Side-chain replacements in a minibinder against 7,8-dihydroneopterin aldolase

The target is 7,8-dihydroneopterin aldolase from Kaistia.

Target sequence: MTDRIFINDLRFFGFHGVLPEEAVLGQRFRVDITAELDLAEAGRTDDLTKTVHYGEMAVLIEEIGRTHRYKLIEALAEAIAKAVFETYPPVERLTVRVTKPEAPVPLATGVISIEIERERPRD

Starting binder sequence: MSEEERKLVELLKRIEMSDVRSLVELLKSIEPAKSLEEMQRKVVEYPRARKYIIWTLAELRKLNIKLSPREIREVIEEVVEEARRQ

This is the structural model for those sequences.
């Protein structure tokens, strides 16, 4: 049995993308994450030390998205995953979805996302 | 109209007309923007138009079309005005 914390619909303005014009002008991004960890003890004991600070996690992810610059949103997703695993030892598995709602293509519709799934790297 | 401007007209034909009209407003806003916060607010106001501006500018660069922001805005305004006459 695997419990989950969801942080969805994290939005920020960023400068990721392969186009030089994306790097200069920027656009909106959305991140959704699912963190897998054991929440049973925290729930039984009402003990905040038995879970992770998901408010702080959301702020960390938003800061990475807003302040870092990558050509590929796949690289942004990897950086987010790395930071979460480094900062929150209880997290065993992470799914990261990065969306460009207004990707610069000549299409009125279509929303582009990538999603990665990563297990905590072993020491 | 120059050959570069004609090529821009062809690019603009790929964009929905309502979004082309939004490009005029966004281009005016970007040119005088003095802070990142001002630019970010304008993106929120015109998200669909901004994607087309980024795309259009990238295509002009790939085709080595050299037009100033003012010239680009003037062509876009002319395309919108001509469409309104029809």
């Amino acid at each position: 049995m695997t419990d989950r914390i969801f942080i969805n619909d994290l939005r920020f303005f960023g400068f990721h993308g392969v186009l030089p014009e994306e790097a200069v002008l920027g656009q909106r991004f959305r991140v959704d994450i699912t963190a897998e960890l054991d929440l049973a003890e925290a729930g039984r004991t009402d003990d905040l030390t038995k879970t992770v600070h998901y408010g702080e996690m959301a702020v960390l992810i938003e800061e990475i998205g807003r302040t870092h610059r990558y050509k590929l949103i796949e690289a942004l997703a990897e950086a987010i995953a790395k930071a979460v695993f480094e900062t929150y030892p209880p997290v065993e598995r992470l799914t990261v979805r990065v969306t460009k709602p207004e990707a610069p293509v000549p299409l009125a519709t279509g929303v582009i996302s990538i999603e990665i799934e990563r297990e905590r790297p072993r020491d | 109209m120059s050959e570069e401007e004609r090529k821009l007209v062809e690019l603009l034909k790929r964009i929905e007309m309502s979004d082309v009209r939004s490009l005029v407003e966004l281009l005016k806003s970007i040119e005088p923007a003095k802070s990142l916060e001002e630019m970010q607010r304008k993106v929120v106001e015109y998200p669909r138009a901004r994607k087309y501006i980024i795309w259009t500018l990238a295509e002009l660069r790939k085709l080595n079309i050299k037009l100033s922001p003012r010239e680009i805005r003037e062509v876009i305004e002319e395309v919108v005005e001509e469409a309104r006459r029809q």

All structures and effects on binding described here are computed predictions, not measurements.

1. Q: What does I54N, in the binder's fourth helix, do to the starting design? A: The modelled interface deteriorates sharply. Ile54 lies against the target's Glu21, Leu25 and Pro104, whereas the Asn54 variant cannot be placed on the target with confidence. A polar amide is probably a poor partner for the nonpolar surfaces of leucine and proline. The starting design remains the parent sequence, on which the next variant is built.

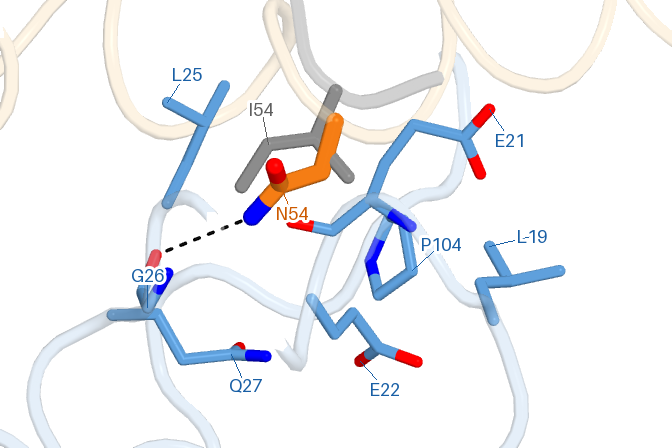
I54N, with the old side chain in gray, the new one in orange and target residues, including Glu21, Leu25 and Pro104, in blue. Dashes in these pictures mark polar contacts in a single prediction; the text follows the consensus of the predictions, so the two can differ.

2. Q: How does the binder respond to R50N, one turn earlier in that helix? A: Its modelled interface improves. Asn50 hydrogen-bonds to the backbone of target Gly26, as Arg50 does, and binder Arg48 gains a hydrogen bond to the backbone of target Ala108. A shorter side chain may reach Gly26 at less cost in flexibility, and the added bond may also help. R50N enters the parent sequence.

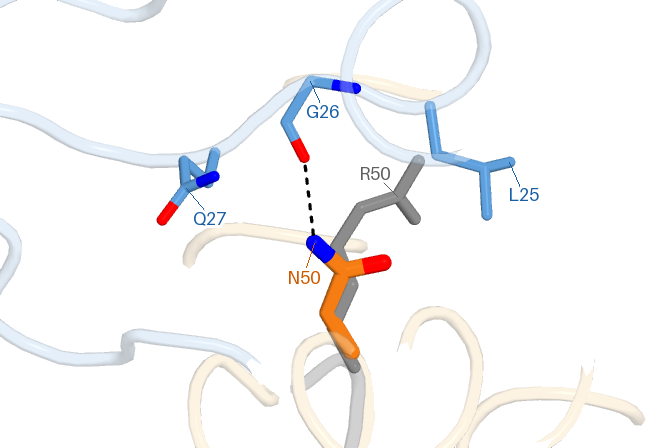
R50N beside target Leu25, Gly26 and Gln27.

3. Q: What happens when I54W puts an aromatic side chain at binder position 54? A: The modelled interface deteriorates severely. In the parent sequence Ile54 meets target Glu21, Glu22, Leu25 and Pro104, but with tryptophan no reliable binding arrangement is predicted. The indole is probably too bulky. Taken with I54N, this suggests that the site is selective for both size and nonpolar character, and Ile54 stays.

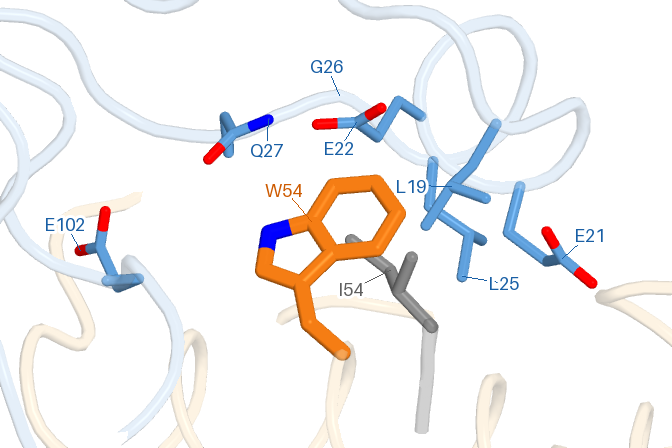
I54W among target residues including Glu21, Glu22 and Leu25.

4. Q: How does Q40F, in the binder's third helix, fare? A: It causes a large deterioration in the modelled interface and is dropped. Gln40 only grazes target Phe13 and Phe15. Phe40 rests against target Leu25 instead, while binder Ile54 loses its contact with target Glu22. The ring may shift the binder enough to disturb the fourth helix, so a new hydrophobic contact need not be a net gain.

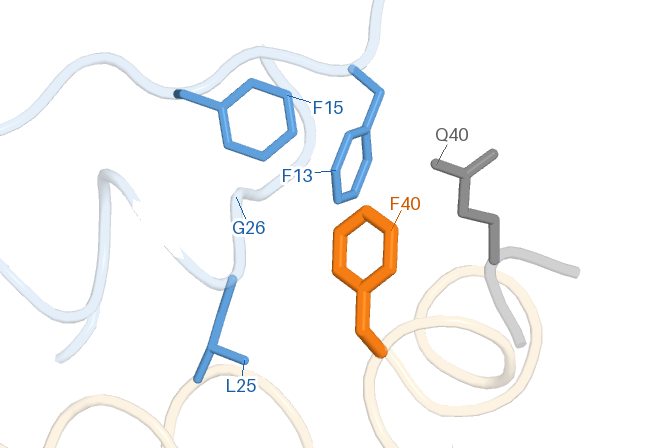
Q40F near target Phe13, Phe15, Leu25 and Gly26, with the old binder laid onto the new pose.

5. Q: What is the effect of A58L, further along the binder's fourth helix? A: The modelled interface deteriorates greatly. Ala58 sits against target Leu19, and the Leu58 variant has no dependable placement. Leucine suits that partner chemically, so the likely problem is room: a methyl group lets the helix approach more closely than a longer, branched side chain does. Ala58 is retained.

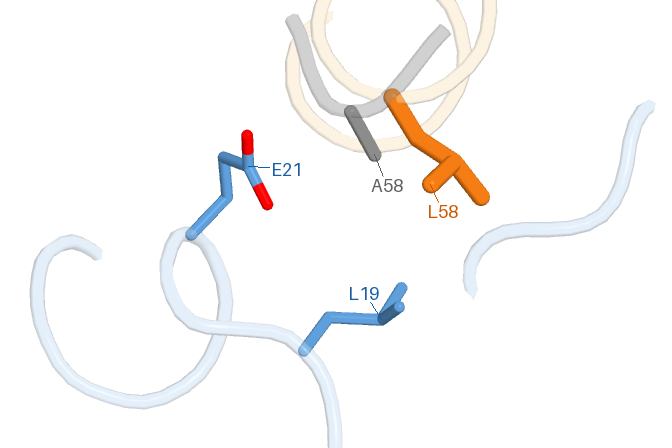
A58L beside target Leu19 and Glu21.

6. Q: What follows from Y52G in the same binder helix? A: A steep deterioration of the modelled interface follows. Tyr52 leans on target Pro106 and hydrogen-bonds to the backbone of Leu107 and Ala108 in the same target loop. With glycine, the binder's position becomes uncertain. Losing the side chain probably releases that loop, and glycine may also loosen the helix. The parent sequence keeps Tyr52.

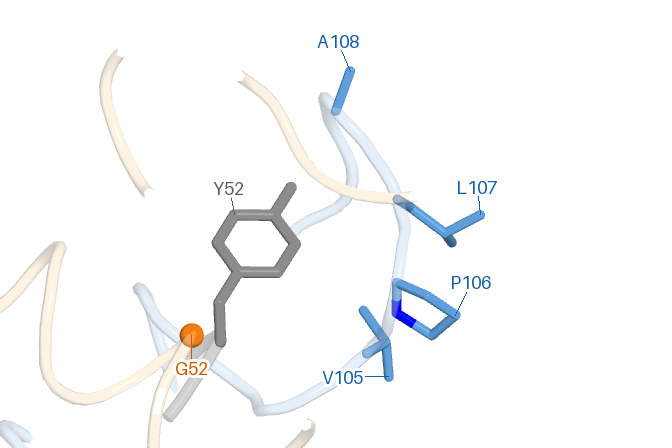
Y52G alongside target Val105, Pro106, Leu107 and Ala108.

7. Q: How does K51R, which exchanges one positive binder residue for another, turn out? A: The modelled interface deteriorates strongly. Lys51 runs along target Glu102 and Ala103 and hydrogen-bonds to the backbone of target Leu107. Arg51 keeps the packing but bonds to the Ala103 backbone instead. Since the charge is unchanged, the shape and reach of lysine appear to matter, and Lys51 stays.

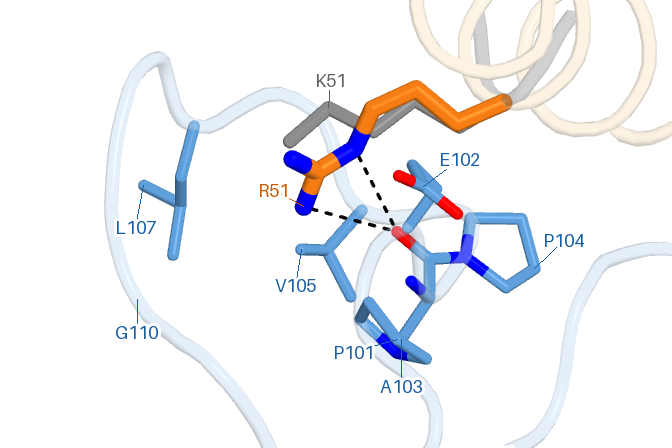
K51R with target residues including Glu102, Ala103 and Leu107.

8. Q: What does Q40I do in the binder's third helix? A: It makes the modelled interface deteriorate sharply. Gln40 is only lightly in touch with target Phe13 and Phe15, yet the isoleucine variant yields no trustworthy complex. Those faint contacts do not explain so large an effect. Both hydrophobic replacements fare badly here, which suggests a preference for the polar glutamine that the parent sequence retains.

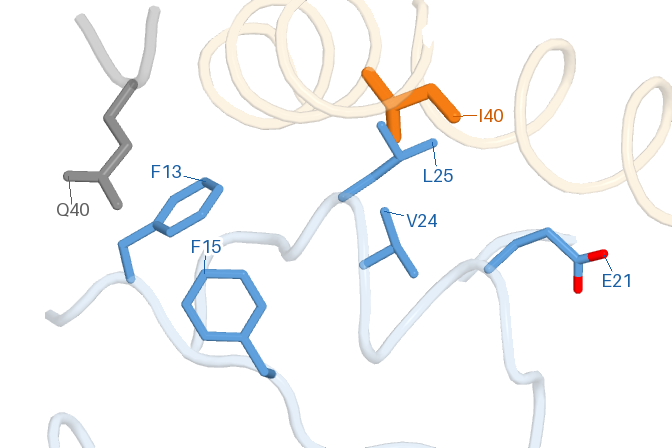
Q40I near target Phe13, Phe15, Val24 and Leu25, with the variant laid onto the earlier design's pose.

9. Q: What comes of K62W in the binder's fourth helix? A: The modelled interface deteriorates. Lys62 just brushes target Leu19, and Trp62 makes no consistent contact with the target. This position seems to lie at the rim, where a large hydrophobic ring may be left facing solvent that suits lysine better. The replacement is not carried forward.

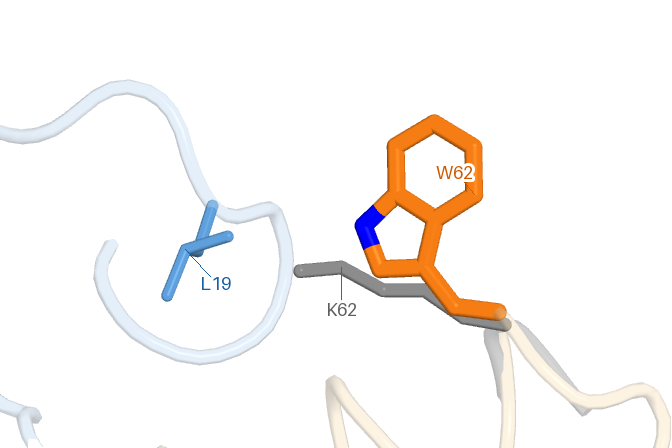
K62W near target Leu19.

10. Q: How does the binder fare with K51L? A: Its modelled interface deteriorates severely. Lys51 contacts target Glu102, Ala103 and the Leu107 backbone, whereas the leucine variant cannot be positioned reliably. A leucine side chain can neither donate a hydrogen bond nor complement the negative charge of Glu102. Together with K51R, this points to a need for both lysine's amino group and its slender shape, so Lys51 remains.

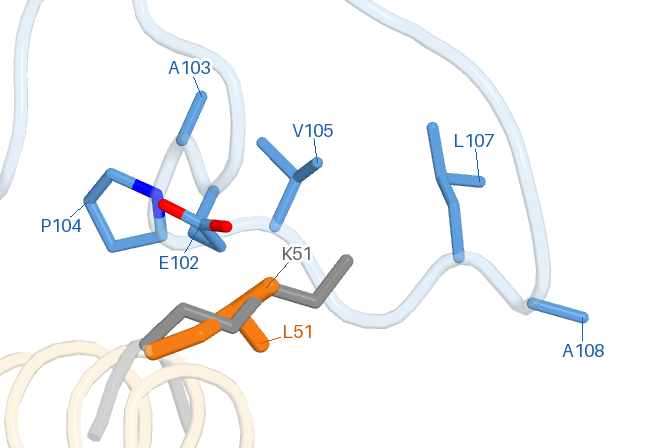
K51L among target residues including Glu102, Ala103 and Leu107.

11. Q: What is the result of V44A in the binder's third helix? A: The result is an improved modelled interface. Val44 hardly reaches target Arg28, while Ala44 settles against target Phe13, which binder Val43 no longer contacts. Binder Gln40 also gains a hydrogen bond to the backbone of target Val24. The smaller side chain may let this helix seat itself more favorably. The parent sequence now carries V44A/R50N.

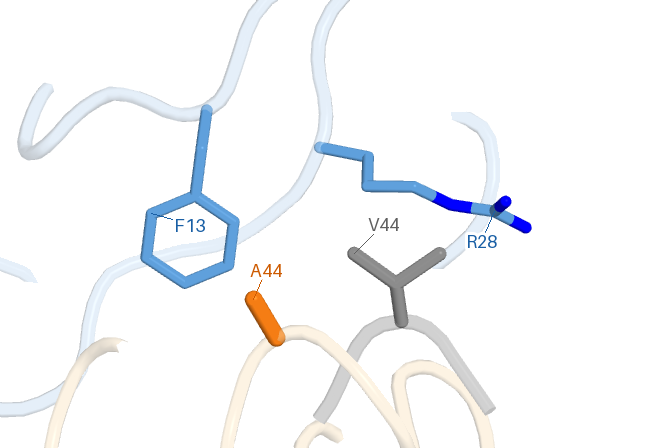
V44A with target Phe13 and Arg28.

12. Q: What happens with P47L, early in the binder's fourth helix? A: The modelled interface deteriorates greatly. Pro47 fits against target Arg28 and Glu102, and with Leu47 the prediction finds no convincing arrangement. Proline's compact ring may both fit this spot and shape the beginning of the helix, roles that the longer leucine would fill poorly. Pro47 is kept.

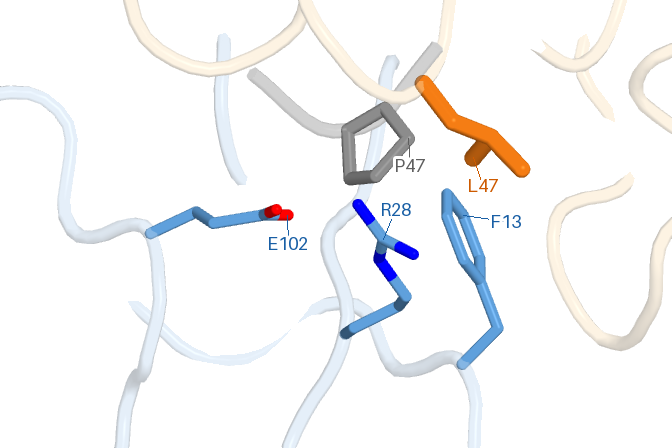
P47L near target Phe13, Arg28 and Glu102.

13. Q: What does P47Y do at the same binder position? A: Here too the modelled interface deteriorates sharply. Tyrosine could in principle stack on target Arg28 or hydrogen-bond to target Glu102, but proline's contacts with them give way to an uncertain complex. The aromatic ring may simply have no room. The parent sequence is unchanged.

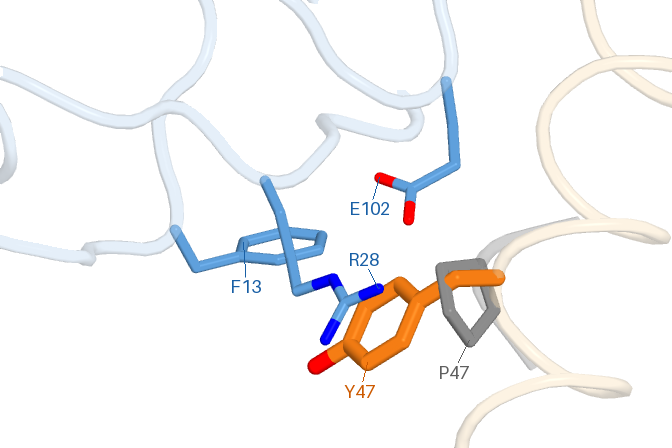
P47Y near target Phe13, Arg28 and Glu102.

14. Q: How does the binder respond to P47V? A: The deterioration of the modelled interface is again large. Valine is close to proline in size, yet the fit against target Arg28 and Glu102 is replaced by no well-defined placement. Bulk alone therefore seems unable to explain all three replacements. The likelier common cause is loss of proline's ring and its constraint on the backbone, and Pro47 stays.

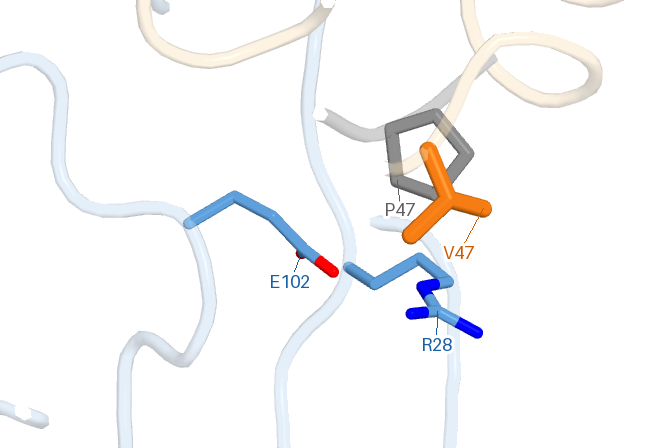
P47V beside target Arg28 and Glu102.

15. Q: What is the effect of A58D in the binder's fourth helix? A: The modelled interface deteriorates severely. Where Ala58 touches target Leu19, aspartate leaves the binder without a reliable position. It would press a charge against a nonpolar side chain, and nearby target Glu21 could repel it. Like leucine, it is also larger than alanine, so crowding may underlie both results. Ala58 remains.

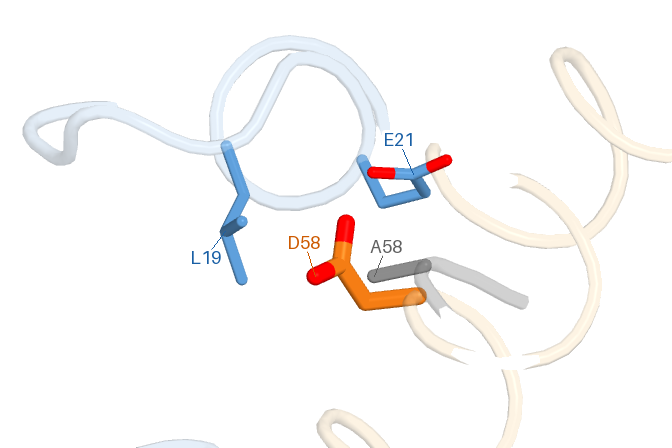
A58D near target Leu19 and Glu21, with the variant laid onto the earlier design's pose.

16. Q: How does K51R fare now that the parent sequence includes V44A? A: The modelled interface still deteriorates strongly. This time Arg51 keeps the hydrogen bond to the target's Leu107 backbone and adds one to the Ala103 backbone. It stays against target Glu102 but loses lysine's packing on Ala103. Loss of the Leu107 bond thus cannot explain both arginine results. The broad guanidinium group may fit this loop less well, though the contacts do not settle the matter. Lys51 is retained.

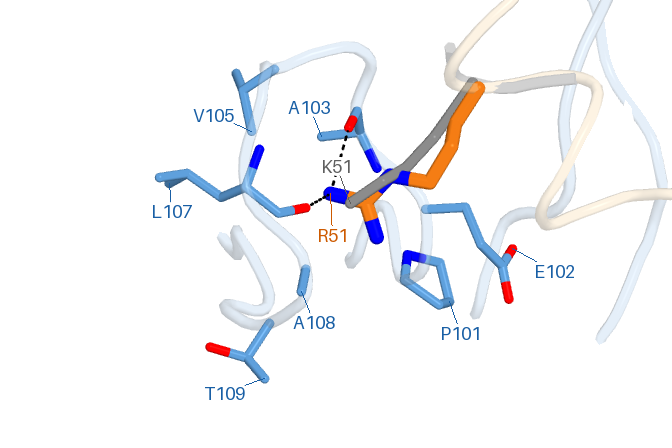
K51R with target residues including Glu102, Ala103, Leu107 and Ala108.

17. Q: What follows from R61P in the binder's fourth helix? A: The modelled interface deteriorates steeply. Arg61 lies against target Pro20 and forms a salt bridge with target Glu21, while Pro61 holds no lasting contact with the target. Besides removing the charge pair, proline lacks a backbone amide hydrogen and probably distorts the helix this far along it. Arg61 stays.

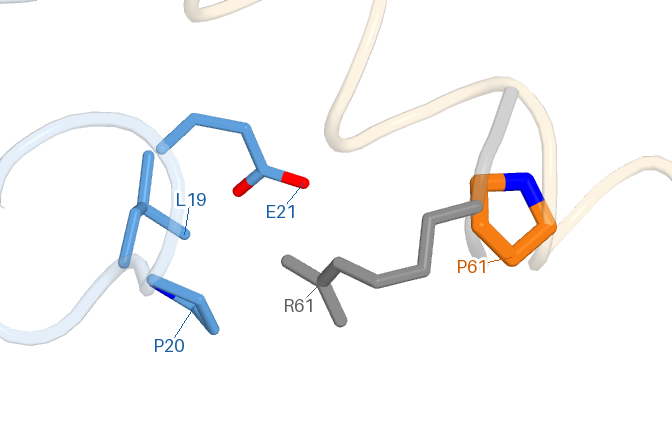
R61P beside target Leu19, Pro20 and Glu21.

18. Q: What does I53F do in the binder's fourth helix? A: The modelled interface improves greatly. Ile53 only skims target Leu25, whereas Phe53 packs against it, although binder Lys51 loses its packing on target Ala103. The longer aromatic side chain probably fills spare space and, with binder Met39 and Ile54, covers more of this leucine. I53F joins the parent sequence.

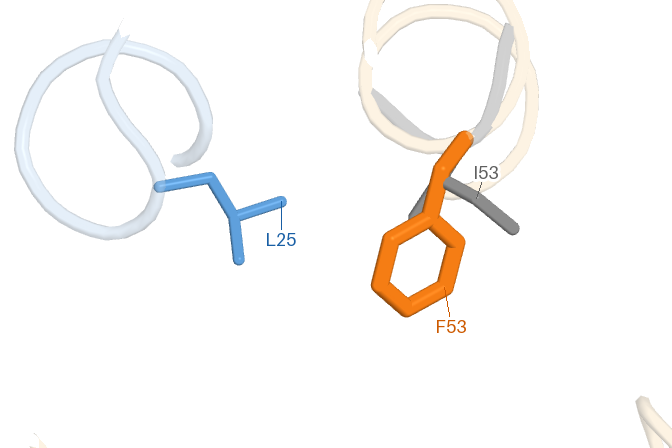
I53F beside target Leu25.

The best design overall carries V44A/R50N/I53F. Its modelled interface is greatly improved over that of the starting design and is predicted with confidence.

Final binder sequence: MSEEERKLVELLKRIEMSDVRSLVELLKSIEPAKSLEEMQRKVAEYPRANKYFIWTLAELRKLNIKLSPREIREVIEEVVEEARRQ

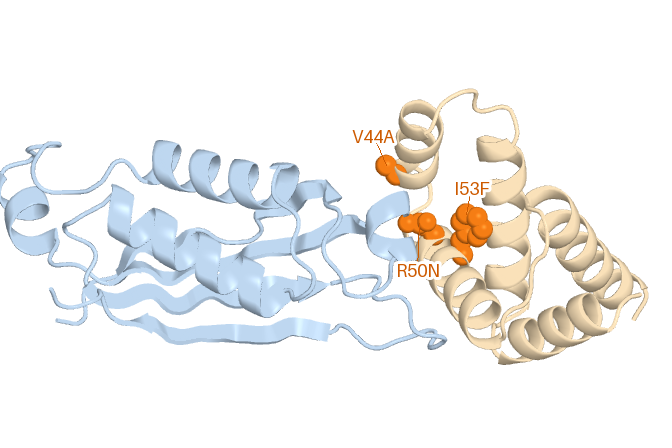
The whole final complex, with the target in pale blue, the binder in pale orange and the side chains of V44A/R50N/I53F as orange spheres.

Against this target, the predictions favor a binder whose fourth helix carries most of the interface and covers a nonpolar surface formed by target Leu19, Leu25 and Pro104 to Pro106. On the binder, that means a small Ala58 against Leu19, an aromatic Phe53 and a medium-sized aliphatic Ile54 joining Met39 around Leu25, and the rings of Tyr52 and Trp55 on the proline-containing loop. Met39 and Trp55 are never varied, so their roles rest on modelled contacts alone.

The favored polar contacts are mostly with the target's backbone: binder Gln40 with Val24, a short Asn50 with Gly26, Lys51 and Tyr52 with Leu107, and Arg48 with Ala108. A positive binder Arg61 pairs with target Glu21. The predictions also prefer a small alanine at binder position 44, facing target Phe13, and proline at 47, facing target Arg28 and Glu102.

They disfavor hydrophobic replacements at binder position 40, loss of Pro47 or the Tyr52 side chain, and even the conservative exchange of Lys51 for arginine. Also disfavored are a polar or very large residue at 54, a larger or charged one at 58, proline at 61 and tryptophan at 62. Among the positions tested, added bulk is predicted to help only at 53, where it reaches target Leu25.